# Designing a minibinder against an OmpH family protein

The target is an OmpH family outer membrane protein from a Marinimicrobia bacterium. Its binding site is a helical surface where aromatic and aliphatic side chains lie among amides and charged groups.

Target sequence: MKKLILTIFILNFSILFSQTQKIGYVNTQAIFAQNEDARLAHADVEKEAKRLQVEYENKAMALDSLMRDYQKLELMLTEDMKVERQKEMQTLNAELENFQMKYFGQPDGEIFLMLQERMAPINALMQSAIDKVAAENSYDYILDFSQGFILYKLDSHDLTQLVIDKMSRMSTEKTE

Starting binder: DDDDEENERNARLLRIFIRIAFFFAKQRGGGSTKKVKKLAKAVKKKNKKKISRSELFFFFPFFQKAA

The 67-residue binder meets the site with helices 1 and 3. Every structure and every effect on binding described here comes from computation, not experiment. Each mutant is compared with the parent sequence, meaning the best design up to that point, and mutations are always in the binder.

## The Met89–Asn93 patch and helix 3

The first mutation is Phe24 to Ser, in helix 1, where the ring rests against target Met89, Gln90 and Asn93. Predicted affinity is higher, and this mutant becomes the parent sequence. Ser24 hydrogen-bonds to Asn93, binder Phe23 reaches that same residue, and binder Gln27 hydrogen-bonds to Gln90, although a few contacts elsewhere are lost. In this pose, a small polar side chain probably lets its neighbours approach the target's amides.

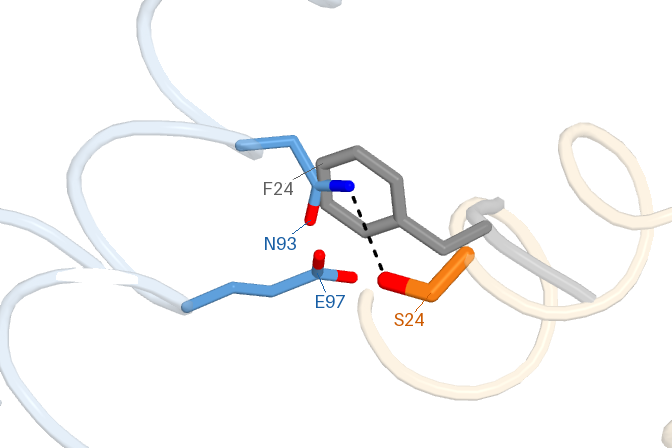
Phe24 to Ser near target Asn93 and Glu97, with the old binder overlaid on the new pose, the old side chain gray, the new one orange and target residues blue. Only one of the repeated predictions is pictured each time, with dashes for its possible hydrogen bonds; the text follows the consensus of the predictions, so the two can differ.

Ser54 to Met alters a helix 3 position with no lasting target contact. Predicted affinity is about the same, so Ser54 stays. Methionine finds no steady partner either, which likely explains the indifference.

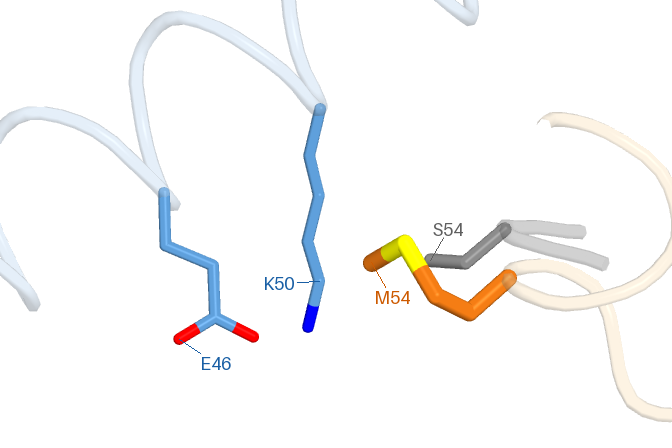
Ser54 to Met, with target Glu46 and Lys50.

The next mutant combines Phe23 to Tyr, Lys37 to Glu and Phe60 to Ile. Phe23 lies against target Met67, Met89, Gln90 and Asn93, while Lys37 in helix 2 and Phe60 in helix 3 have no steady contact. Predicted affinity rises, and all three are carried forward. Tyr23 keeps most of the ring's contacts and adds a hydrogen bond to the Gln90 backbone, Ile60 meets target Tyr56, and Glu37 remains unengaged. Either new contact could help, but their effects cannot be separated.

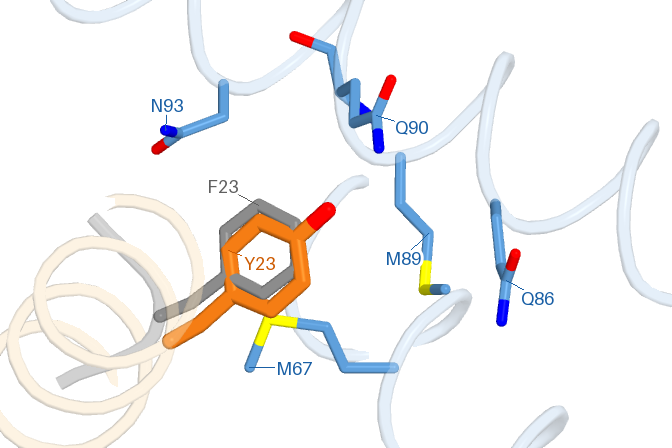
Phe23 to Tyr, with target Met67, Gln86, Met89, Gln90 and Asn93.

Tyr23 to Phe is then tried with Lys49 to Gln and Arg53 to Ile. Tyr23 holds that backbone hydrogen bond, Lys49 sits in a loop without a partner, and Arg53 in helix 3 forms a salt bridge with target Glu57. This mutant has lower predicted affinity and is set aside. Both polar interactions disappear, Ile53 only grazes target Gln53 and Glu57, and the binder shifts. The cost may come from the combination or the altered pose.

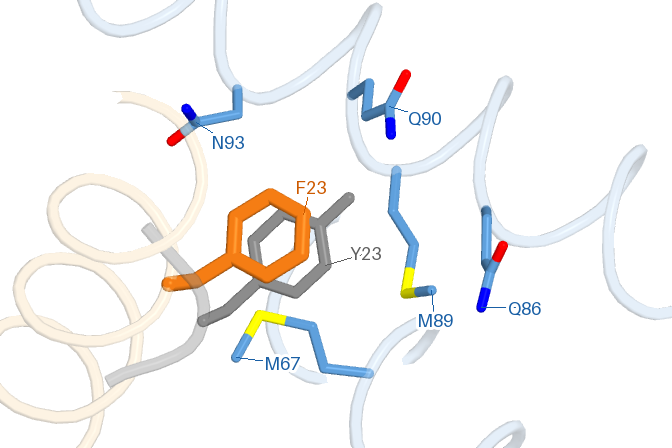
Tyr23 to Phe, with target Met67, Gln86, Met89, Gln90 and Asn93.

Gln64 to Phe replaces a helix 3 residue that touches target Gln100. Predicted affinity hardly moves, and the parent sequence stands. The ring reaches target Tyr56, Leu96, Glu97 and Gln100, while binder Ile20 trades Met67 for Leu96. The contacts do not explain why broader coverage brings no gain.

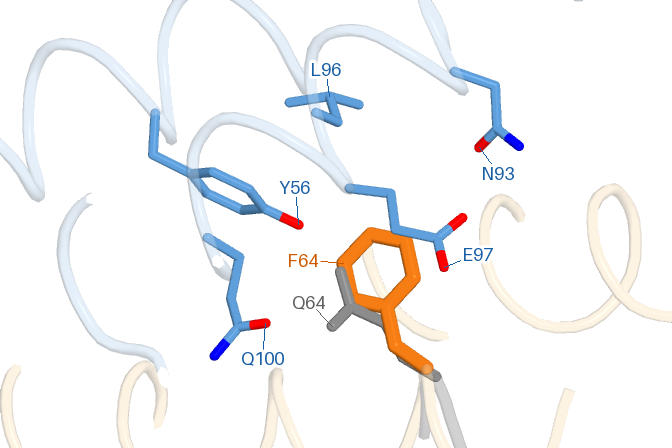
Gln64 to Phe, with target Tyr56, Asn93, Leu96, Glu97 and Gln100.

## The contact face of helix 1

Leu13 to Val, Ile16 to Asn and Tyr23 to Thr come together. Leu13 touches target Glu57, Ile16 covers Ala60, Met61 and Asp64, and Tyr23 sits against Met67, Met89, Gln90 and Asn93. Predicted affinity is far lower, and the mutant is dropped. It has no reliable pose, so its contacts cannot be read. Removing nonpolar surface at three points along the helix plausibly leaves too little to seat it.

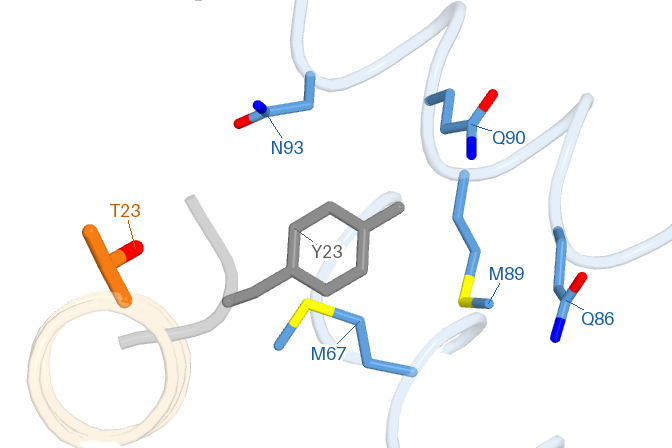
Tyr23 to Thr, overlaid on the parent's pose, with target Met67, Gln86, Met89, Gln90 and Asn93.

Gln27 to Arg changes the residue that hydrogen-bonds to target Gln90. This single mutation lowers predicted affinity sharply, leaving the binder's placement uncertain, and is not kept. A longer, positively charged side chain may fit poorly beside the target's amides, though no dependable structure confirms this.

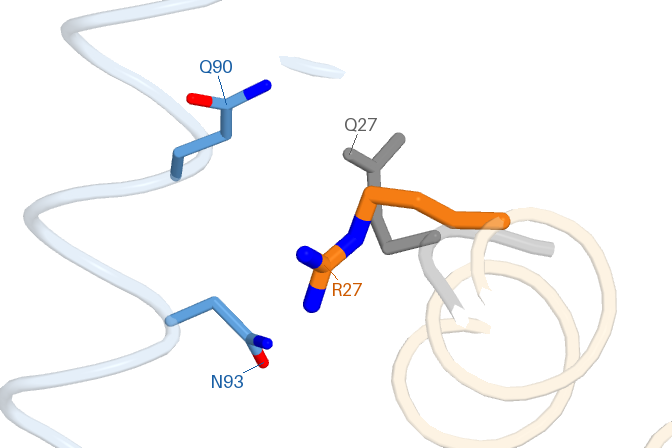
Gln27 to Arg, overlaid on the parent's pose, with target Gln90 and Asn93.

Another mutant carries Phe17 to Ile, Arg19 to Tyr and Arg28 to Asn. Phe17 lies against target Tyr56 and Ala60. Arg19 forms a salt bridge with Asp64, close to the like charge of target Arg68, and Arg28 pairs with Glu97. The result is a large fall in predicted affinity, so the parent sequence remains. No trustworthy pose emerges. Losing both salt bridges could be responsible, as could putting a branched, less helix-friendly residue at 17.

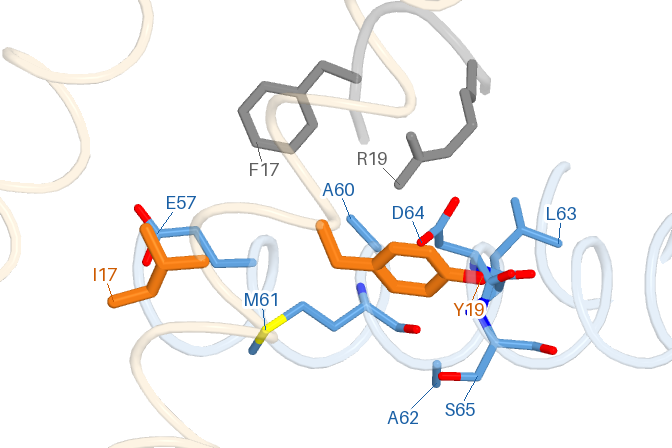
Phe17 to Ile and Arg19 to Tyr, overlaid on the parent's pose, with target Glu57 and the stretch from Ala60 to Ser65.

Ile20 to Phe is combined with Ser24 to Gly and Arg28 to Asp. Ile20 nestles among target Ala60, Leu63 and Met67, Ser24 hydrogen-bonds to Asn93, and Arg28 pairs with Glu97. Predicted affinity is much lower, with no well-defined docking, and none of the mutations is retained. Each is a possible cause: phenylalanine may crowd its site, glycine tends to loosen helices, and aspartate could repel Glu97.

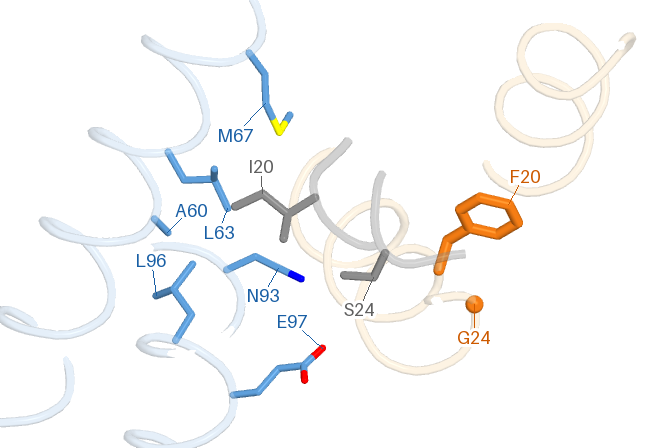
Ile20 to Phe and Ser24 to Gly, overlaid on the parent's pose, with target Ala60, Leu63, Met67, Asn93, Leu96 and Glu97.

## From Gln53 and Tyr56 to Asn93

Arg53 to Gly removes the side chain that lies against target Glu57 and forms a salt bridge with it. Predicted affinity is essentially unchanged, and Arg53 stays. The glycine backbone hydrogen-bonds to target Gln53, and binder Gln64 gains a hydrogen bond to Tyr56. These may compensate, or the bridge may be worth little. Either way, its loss alone seems unlikely to explain the earlier Ile53 mutant.

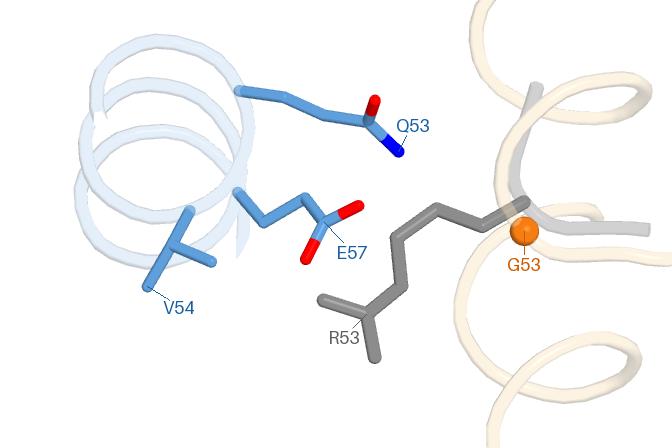
Arg53 to Gly, with target Gln53, Val54 and Glu57.

Phe17 to Met exchanges the ring beside target Tyr56 and Ala60 for a flexible chain. Predicted affinity is higher, making this the new parent sequence. Met17 keeps only Tyr56, and the pose shifts. Binder Arg9 now reaches target Glu57 and Asn10 hydrogen-bonds to Gln53, while Glu6 comes near the like charge of Glu46. Tyr23 gives up Met89, Asn93 and its hydrogen bond to Gln90. An unbranched, adaptable side chain probably lets the start of helix 1 settle against the target.

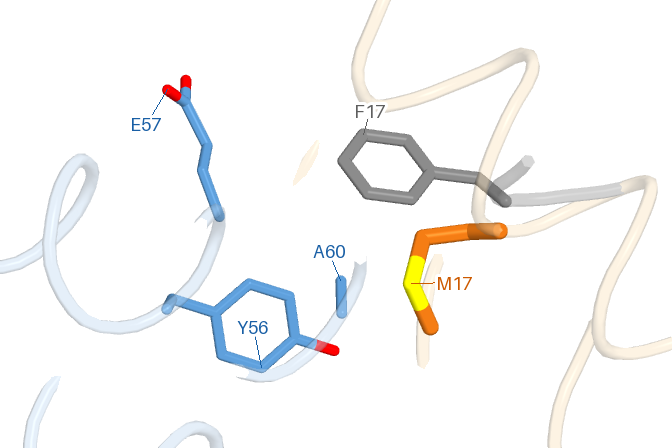
Phe17 to Met, with target Tyr56, Glu57 and Ala60.

Asp2 to Glu, Ser24 to Phe and Gln64 to Phe follow together. In the shifted pose, Asp2 has no steady partner, Ser24 only brushes target Met67, and Gln64 touches Glu97. The mutant has higher predicted affinity, and all three mutations are kept. Phe24 covers target Met89, Gln90 and Asn93, Phe64 lies against Asn93, Leu96 and Glu97, and Tyr23 regains Met89. Glu2 just skims target Lys50.

Earlier, removing Phe24 helped and adding Phe64 was neutral. Serine has since lost its hydrogen bond, and the two rings may now fill space opened by the shift, though no mutation is isolated here. A substitution is worth retesting once the pose changes.

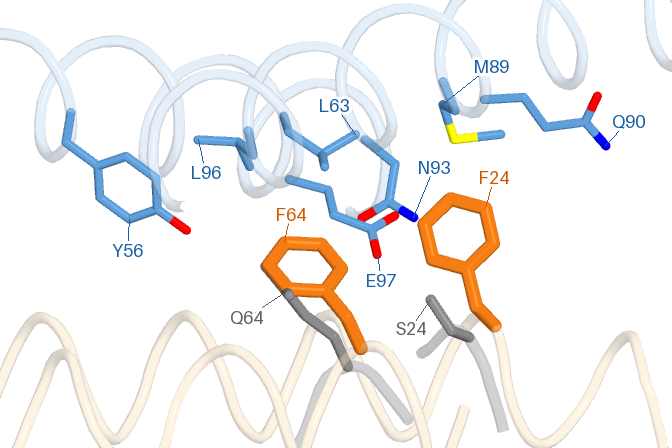
Gln64 to Phe and Ser24 to Phe, with target Tyr56, Leu63, Met89, Gln90, Asn93, Leu96 and Glu97.

## Around Glu57 and Glu46

Arg12 to Glu reverses a charge on helix 1 that has no persistent target contact. Predicted affinity holds level, and the parent sequence is retained. Glu12 also finds no partner, so charge here probably matters little.

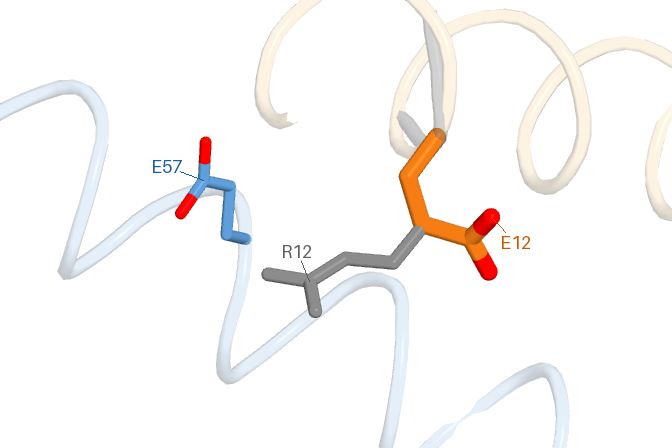
Arg12 to Glu, with target Glu57.

Arg9 to Lys is joined by Gln27 to Ser and Leu56 to Tyr. Arg9 forms a salt bridge with target Glu57, Gln27 now has no steady contact, and Leu56 in helix 3 lightly touches Gln53. Predicted affinity drops steeply, and the mutant is discarded. Lys9 preserves the bridge and Ser27 stays unengaged. The new tyrosine meets target Tyr56, but binder Leu13 and Ile60 both lose that residue, with Ile60 moving to Gln100, and Ile16 loses Ala60. The added ring may displace better contacts, although it is not tested alone.

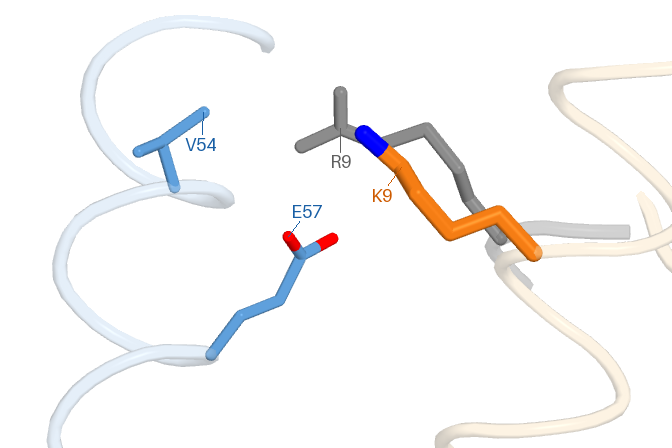
Arg9 to Lys, with target Val54 and Glu57.

Leu13 to Arg, Tyr23 to His and Arg53 to Lys make up another mutant. Leu13 rests on target Tyr56 and Glu57, and Tyr23 on Met67 and Met89. Arg53 now forms a salt bridge with Glu46, lies along Ala49 and Lys50, and hydrogen-bonds to Gln53. Predicted affinity is far lower, and the mutations are left behind. The binder cannot be placed with any certainty. More polar residues at 13 and 23 may spoil the nonpolar contacts, and lysine may not reproduce arginine's network.

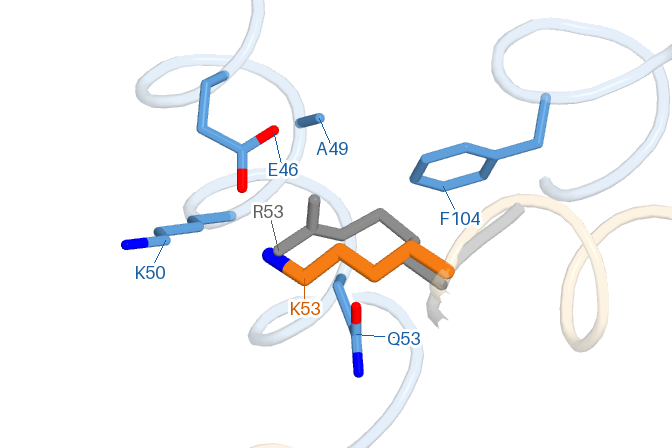
Arg53 to Lys, overlaid on the parent's pose, with target Glu46, Ala49, Lys50, Gln53 and Phe104.

## What this target wants

The best design differs from the start by Asp2 to Glu, Phe17 to Met, Phe23 to Tyr, Lys37 to Glu, Phe60 to Ile and Gln64 to Phe, with Phe24 restored. Its predicted affinity is far higher, and its interface is modelled with confidence.

Final binder: DEDDEENERNARLLRIMIRIAFYFAKQRGGGSTKKVEKLAKAVKKKNKKKISRSELFFFIPFFFKAA

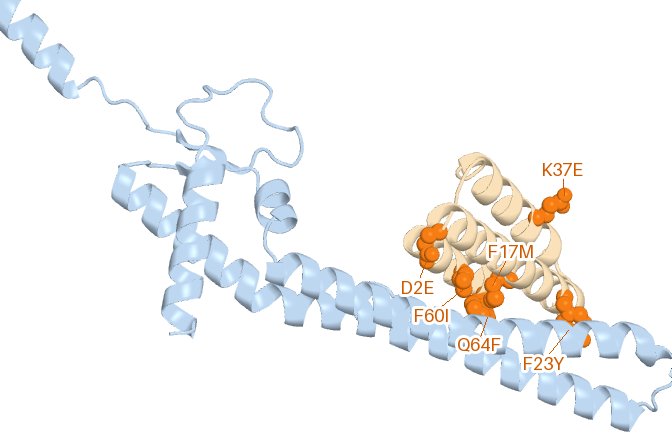
The final complex, with the target pale blue, the binder pale orange and side chains that differ from the start as orange spheres.

The predictions favor nonpolar side chains around target Tyr56, supplied by binder Leu13, Met17, Phe57 and Ile60, with flexible methionine preferred to phenylalanine at 17. Aliphatic Ile16 and Ile20 continue the strip across target Ala60, Leu63 and Met67. In the final pose, aromatic residues at binder positions 23, 24 and 64 cover the patch around Met89, Asn93 and Leu96.

Polar contacts line this core. Binder Arg9, Arg19 and Arg53 pair with target Glu57, Asp64 and Glu46, respectively, while binder Glu6 pairs with Lys50 and Asn10 hydrogen-bonds to Gln53. Their individual worth is uncertain. Binder positions 12 and 54 tolerate the changes tried.

The predictions argue against arginine at binder position 27. More tentatively, since the evidence comes from combined mutations, they discourage smaller or more polar residues at 13, 16 and 23, added bulk at 20 or 56, and removing several salt bridges at once.